The target is a DUF1934 domain-containing protein from Bacillales.

Target sequence: MSNSPAEQTPVKIKVKTDIRSGGSKETFELTAFGRYYKKNGSRFLQYDEENEAGTVKTIVKMAEGEALILRSGAVKMRLPFRMNKKMRGSYEMPFGTMEMLTLTKGLSQSFDDGSGTGAFDLLYEMKMQGSQAGTYHLAITFEEEEK

Starting binder sequence: MERLLRILAIYIEKVKNSSSKELRELANKVIELKKIGEFLIKNGDADEAFAILKLGIQEYKETIKEWKRSN

The predicted pose of the binder on its target:
């Protein structure tokens, strides 16, 4: 089907999430292959994952002072971020919706469009179902795939 | 992650048939959090799953501590 004519760069994406809660830290890592593009002044990463429940598409919107993570497919998740502001997100499941709240404490980004690489970091507090779930450090890097 | 699920299953069994309404309500809450965590795992949200399962463990431990002080 016709996609936007905006140039999309195939990229290797690495996502690292550190969660600190109760004095301990746990690290989660993901490597994915997807697309990088710019649209309306924002930068986007898009990738699919095959997991037990089916295919889930992830879109990460990165902009000055804000971000948005969307996951769709077998689930619908919306997680917004704005520097120093509490933002309401949600995770829809067949049996109910989990409420999520983010309070972003740090946001940094570095992009090199000439080489098709970039880095994006979020430091935020997370609440799930009204309870403090921890402090997250999300670090995303991407680099243009060789053909 | 499997370990957290096992811990929560044990916690649920310890309180689900309690004569205490407070402990039965705790069981229901831990069941809900475990169910959310299981769904998140199946959908590739391991980081959120870890967080919600850990919340379940913390809720159990704190409620049990408080219940023992009052009973």
């Amino acid at each position: 089907m016709s996609n936007s004519p905006a140039e999309q760069t195939p990229v290797k994406i690495k996502v690292k999430t550190d969660i600190r809660s109760g004095g301990s830290k746990e690290t989660f890592e993901l490597t994915a292959f997807g697309r990088y593009y710019k649209k309306n002044g924002s930068r986007f990463l898009q990738y699919d994952e095959e997991n037990e429940a089916g295919t889930v598409k992830t879109i990460v919107k990165m902009a000055e002072g804000e971000a948005l993570i969307l996951r769709s497919g077998a689930v619908k998740m919306r997680l917004p971020f704005r520097m120093n502001k509490k933002m309401r997100g949600s995770y829809e499941m067949p049996f109910g919706t989990m409420e999520m709240l983010t309070l972003t404490k740090g946001l940094s980004q570095s992009f090199d469009d000439g080489s098709g690489t970039g880095a994006f970091d979020l430091l935020y507090e997370m609440k799930m179902q009204g309870s403090q779930a921890g402090t997250y450090h999300l670090a995303i890097t991407f680099e243009e795939e060789e053909k | 992650m499997e370990r957290l699920l096992r811990i929560l299953a044990i916690y649920i069994e310890k309180v689900k048939n309690s004569s205490s309404k407070e402990l039965r309500e705790l069981a229901n809450k831990v069941i809900e959090l475990k169910k959310i965590g299981e769904f998140l795992i199946k959908n590739g949200d391991a980081d959120e799953a870890f967080a919600i399962l850990k919340l379940g463990i913390q809720e159990y431990k704190e409620t049990i501590k408080e219940w023992k002080r009052s009973n």

All structures and outcomes here come from computation, not from experiment.

Is the binder's K35F variant predicted to retain less affinity than the starting sequence?

Result: Yes, far less. K35, on the binder's second helix, rests against target F95, and with phenylalanine there the binder cannot be placed reliably. The start remains the parent sequence, on which further changes are made.

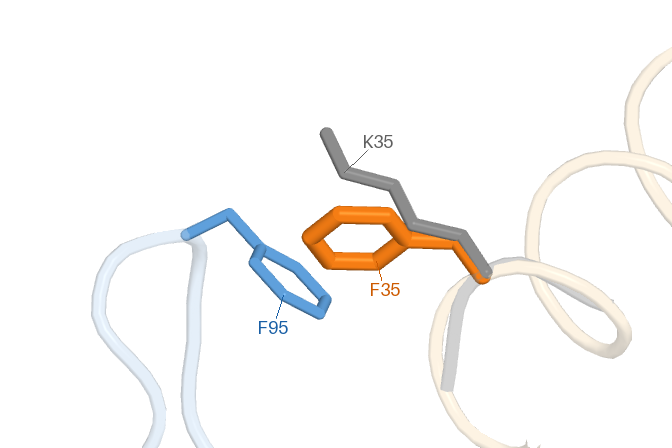
K35F overlaid on the parent's pose near target F95, with the old side chain gray, the new one orange and target residues blue. These views use one predicted model apiece and draw its polar contacts as dashes; the text counts only contacts that most of the models share.

What is the predicted consequence of K35E for binding?

Result: Greatly reduced binding, with no dependable binding mode. Glutamate is shorter than lysine and opposite in charge, so it may be a poorer partner for the ring of target F95. K35 stays.

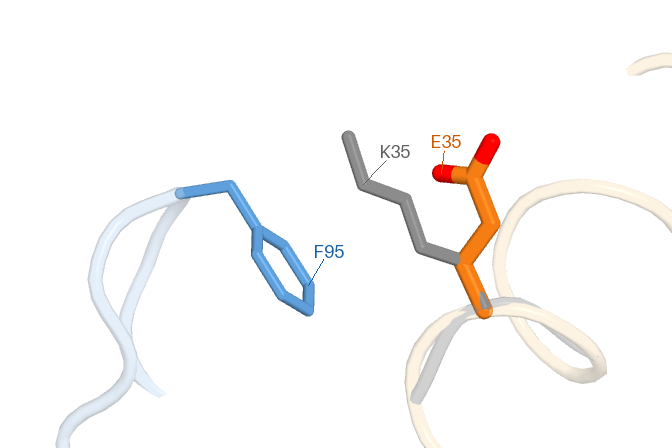
K35E overlaid on the parent's pose, beside target F95.

Does D45A loosen the binder's modelled hold on the target?

Result: No, the hold is about the same. Binder loop residue D45 forms a salt bridge with target R71 and a hydrogen bond to target Y91. Alanine only leans against Y91, which suggests those polar bonds add little net benefit. The change is not kept.

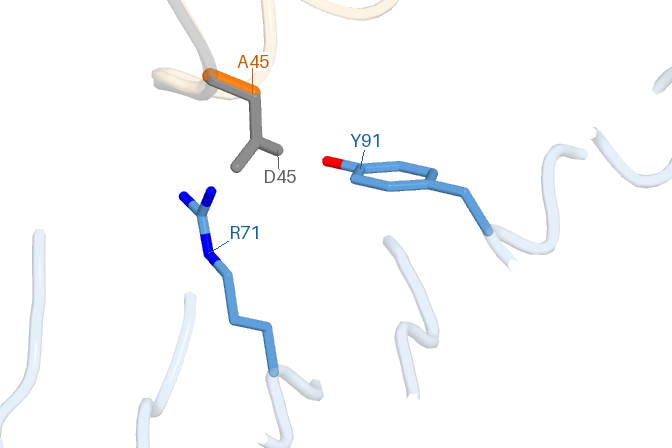
D45A with target R71 and Y91.

Would the binder be expected to bind better or worse after D47L?

Result: Neither, it should be similar. On the binder's third helix, leucine gives up a hydrogen bond to target T17, still touches T17 and F28, and reaches I19. The added nonpolar contact may offset the lost bond. The parent sequence stands.

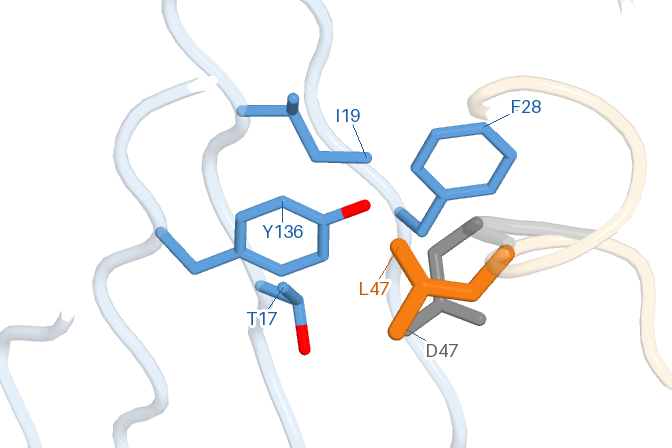
D47L with target T17, I19, F28 and Y136.

Does the design with F39I, D47E and I52F retain less predicted affinity than the parent sequence?

Result: No, it retains about the same. The smaller I39 keeps target M93 and P94 but loses V75, Y91 and F95, while E47 adds target I19 and F52 adds target M98. Gains and losses may cancel, and none of the changes is kept.

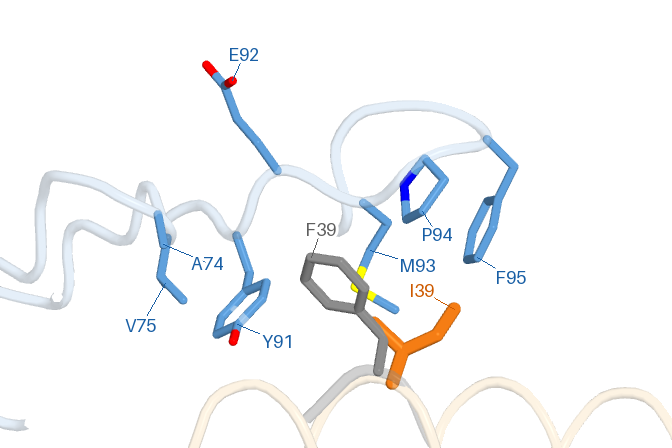
F39I with target V75, Y91, M93, P94 and F95.

What do K54R and L55V together mean for computed binding?

Result: Enhanced binding. Where K54 hydrogen-bonds to target S24, the longer arginine bonds to the backbone of target S21. Valine keeps target A133 but lets go of S131. Elsewhere, binder F50 gains target I19 and binder A51 gains target Y136. Neither change can be credited alone, and both enter the parent sequence.

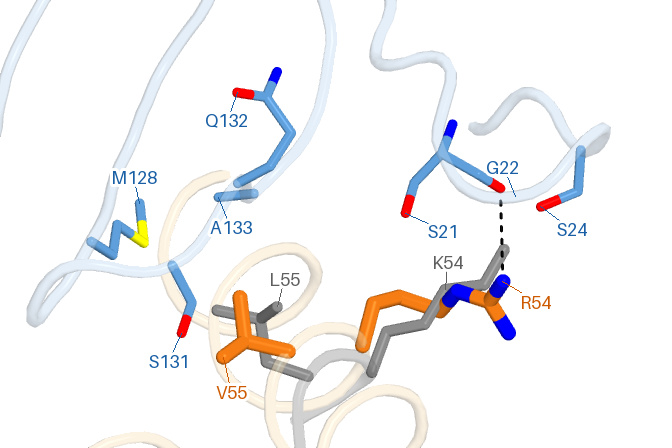
K54R and L55V with target S21, S24, S131 and A133.

Do M1V and A51Y reduce how well the binder is predicted to hold on?

Result: Yes, the hold is greatly reduced, and no trustworthy complex emerges. In the parent sequence, M1 only grazes target F28, whereas A51 sits against target M128 and Y136. Crowding by tyrosine is the likelier cause, though it is not tested alone. Both changes are dropped.

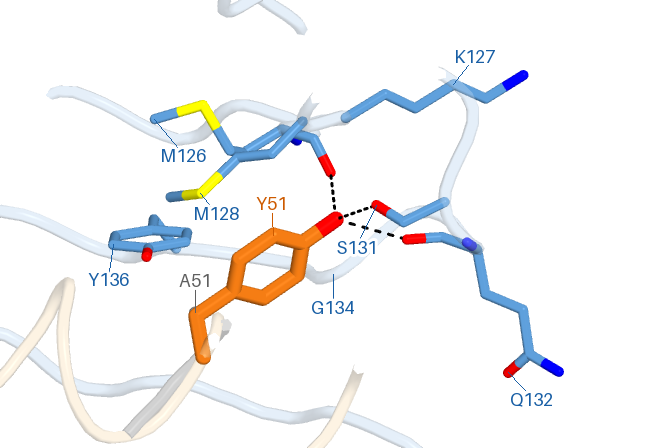
A51Y with target M126, M128, S131 and Y136.

Would predicted binding be better or worse after I36E, F50W and V55N?

Result: Much worse, and the binder's position becomes uncertain. In the parent sequence, I36 meets target M93 and Q129, F50 meets target I19, E26 and F28, and V55 meets target A133. Added polarity or a larger ring could each disturb these largely nonpolar contacts. None is kept.

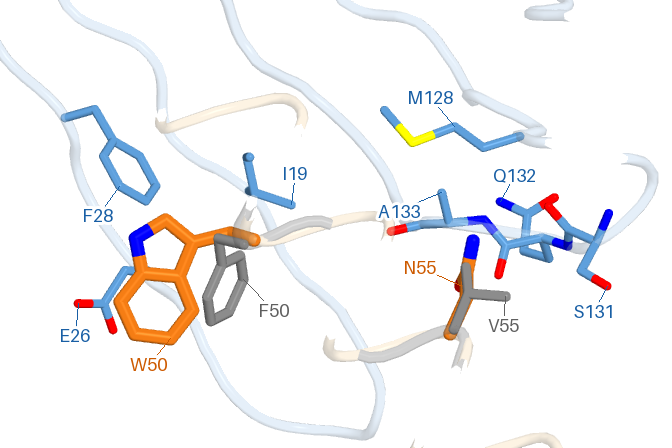
F50W and V55N overlaid on the parent's pose, with target I19, E26, F28 and A133.

Is the design with K42R, F50V and A51K expected to retain less affinity?

Result: Yes, far less, with no reliable placement. Binder K42 only skims the target around E52. More plausibly, valine leaves target I19 and F28 poorly covered, or lysine forces bulk and charge against target M128 and Y136. The parent sequence is unchanged.

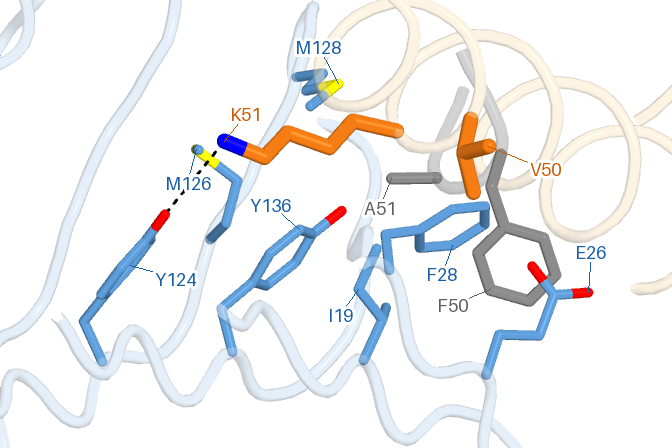
F50V and A51K with target I19, E26, F28, M128 and Y136.

What is the modelled effect of N43L on binding?

Result: Essentially unaltered binding. Leucine preserves the backbone hydrogen bond to target N51 and the contact with V75, and also touches target A53, V56 and Y91. Meanwhile, binder F39 loses target Y91 and binder L40 loses target M98, perhaps cancelling the gain. The change is not adopted.

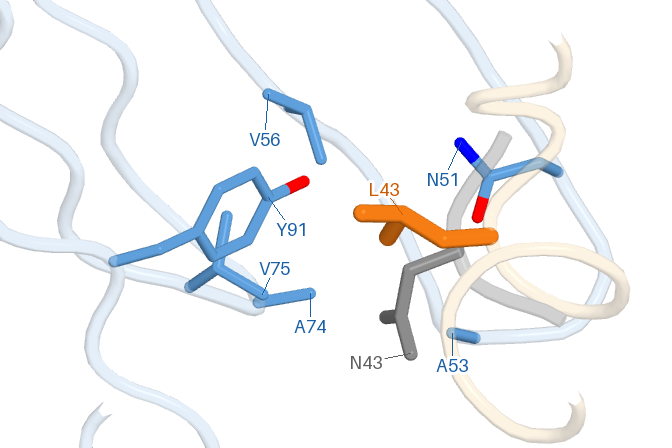
N43L with target N51, A53, V56, V75 and Y91.

Does F39Y weaken the binder's predicted hold?

Result: No, the hold becomes firmer. Tyrosine lies against target Y91, M93, P94 and F95 just as phenylalanine does, and its hydroxyl shows no new hydrogen bond, so these contacts do not explain the gain. F39Y joins the parent sequence.

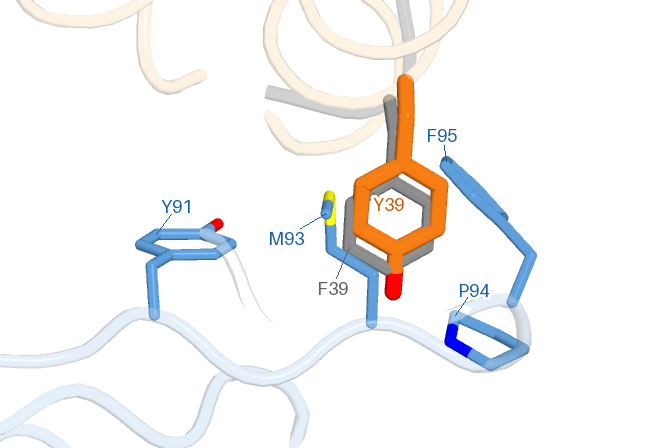
F39Y with target Y91, M93, P94 and F95.

Is the binder expected to bind better or worse with F50Y and V55I?

Result: Far worse. Y50 still meets target I19, E26 and F28, and I55 extends from target A133 to S131 and Q132. However, binder A51, I52 and R54 lose packing against target Y136, M98 and S21, respectively. Either larger side chain may nudge the third helix out of register. Neither is kept.

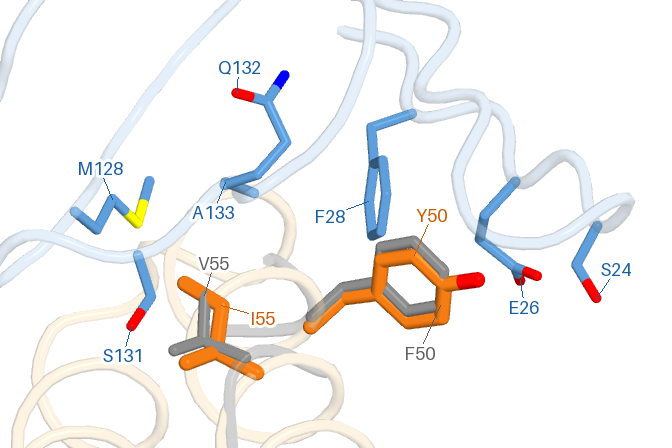
F50Y and V55I with target E26, F28, S131, Q132 and A133.

Does the A51G variant retain less computed affinity than the parent sequence?

Result: No, it holds more. Alanine presses against target M128 and Y136, whereas glycine only brushes them. Binder M1, L40 and D47 gain contact with target F28, M98 and T17, respectively, so removing the methyl group may let the binder settle closer. A51G is carried forward.

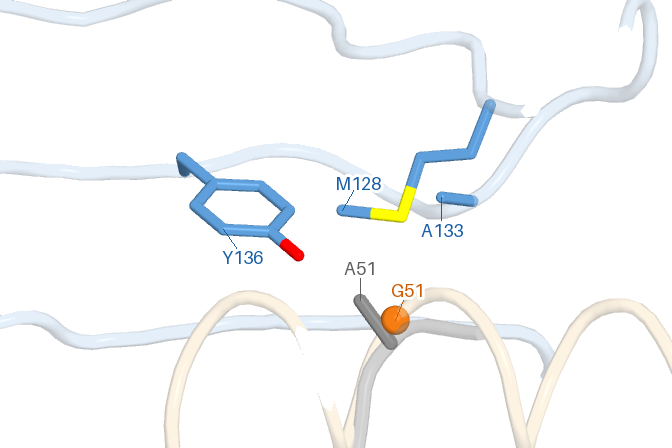
A51G with target M128, A133 and Y136.

What does Y39N do to predicted binding?

Result: It sharply reduces binding. The small, polar asparagine leaves target Y91, M93, P94 and F95, making only faint contact with target N51 and E52, and the binder shifts position. That hydrophobic patch probably needs a substantial nonpolar partner. Y39 stays.

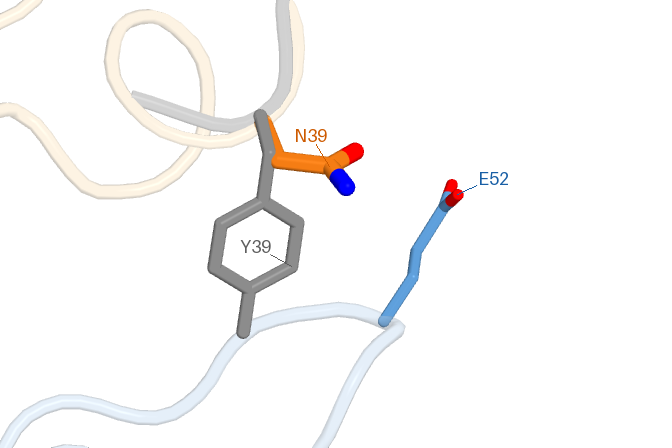
Y39N near target E52, with the parent binder overlaid on the variant's pose.

Do N43H, D47S and E59N loosen the modelled hold on the target?

Result: No, the hold tightens. H43 keeps the backbone hydrogen bond to target N51 and the contact with V75, and adds A53. S47 preserves contacts with target T17, F28 and Y136, and N59 still hydrogen-bonds to target S131. Shedding two negative charges may help, but no change is isolated. All three enter the parent sequence.

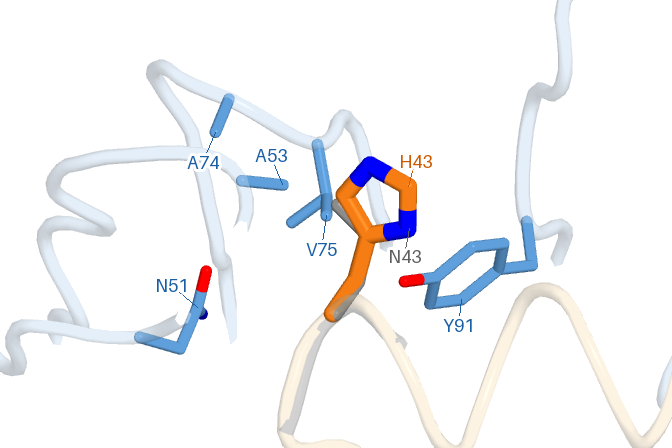
N43H with target N51, A53, A74, V75 and Y91.

Would the binder be predicted to bind better or worse after K35F, F50Y and R54S?

Result: Worse. F35 still touches target F95, and Y50 still touches target I19, E26 and F28, but the short S54 loses arginine's hydrogen bonds to target S21. That loss may contribute, although K35F and F50Y also appear in other unfavorable designs. None is kept.

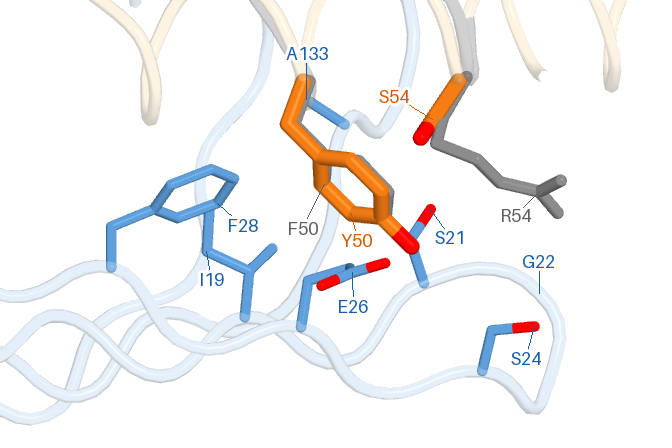
F50Y and R54S with target I19, S21, E26, F28 and A133.

Which design is best overall?

It carries F39Y, N43H, D47S, A51G, K54R, L55V and E59N, and is predicted to bind far better than the start.

Its sequence: MERLLRILAIYIEKVKNSSSKELRELANKVIELKKIGEYLIKHGDASEAFGILRVGIQNYKETIKEWKRSN

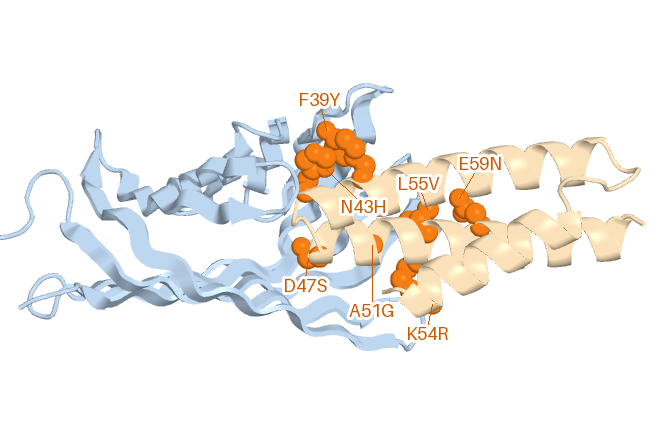
The whole final complex, with the target pale blue, the binder pale orange and side chains that differ from the start as orange spheres.

What does this target want from a binder?

On the binder's second helix, the predictions favor lysine at 35 against target F95 and a large, mostly nonpolar side chain at 39, preferably tyrosine, over target Y91, M93, P94 and F95. Binder I36 and L40 extend this contact to target M98.

On the third helix, they favor phenylalanine at 50 against target I19 and F28, and glycine at 51 opposite target M128 and Y136. Arginine at 54, bonding to target S21, is favored together with a compact valine at 55. Binder positions 43, 45 and 47 are more tolerant, with H43, S47 and N59 favored as a set.

The predictions argue against phenylalanine or glutamate at 35 and asparagine at 39. Bulk at 51 and replacements for F50 also look best avoided, though that evidence comes only from combined changes.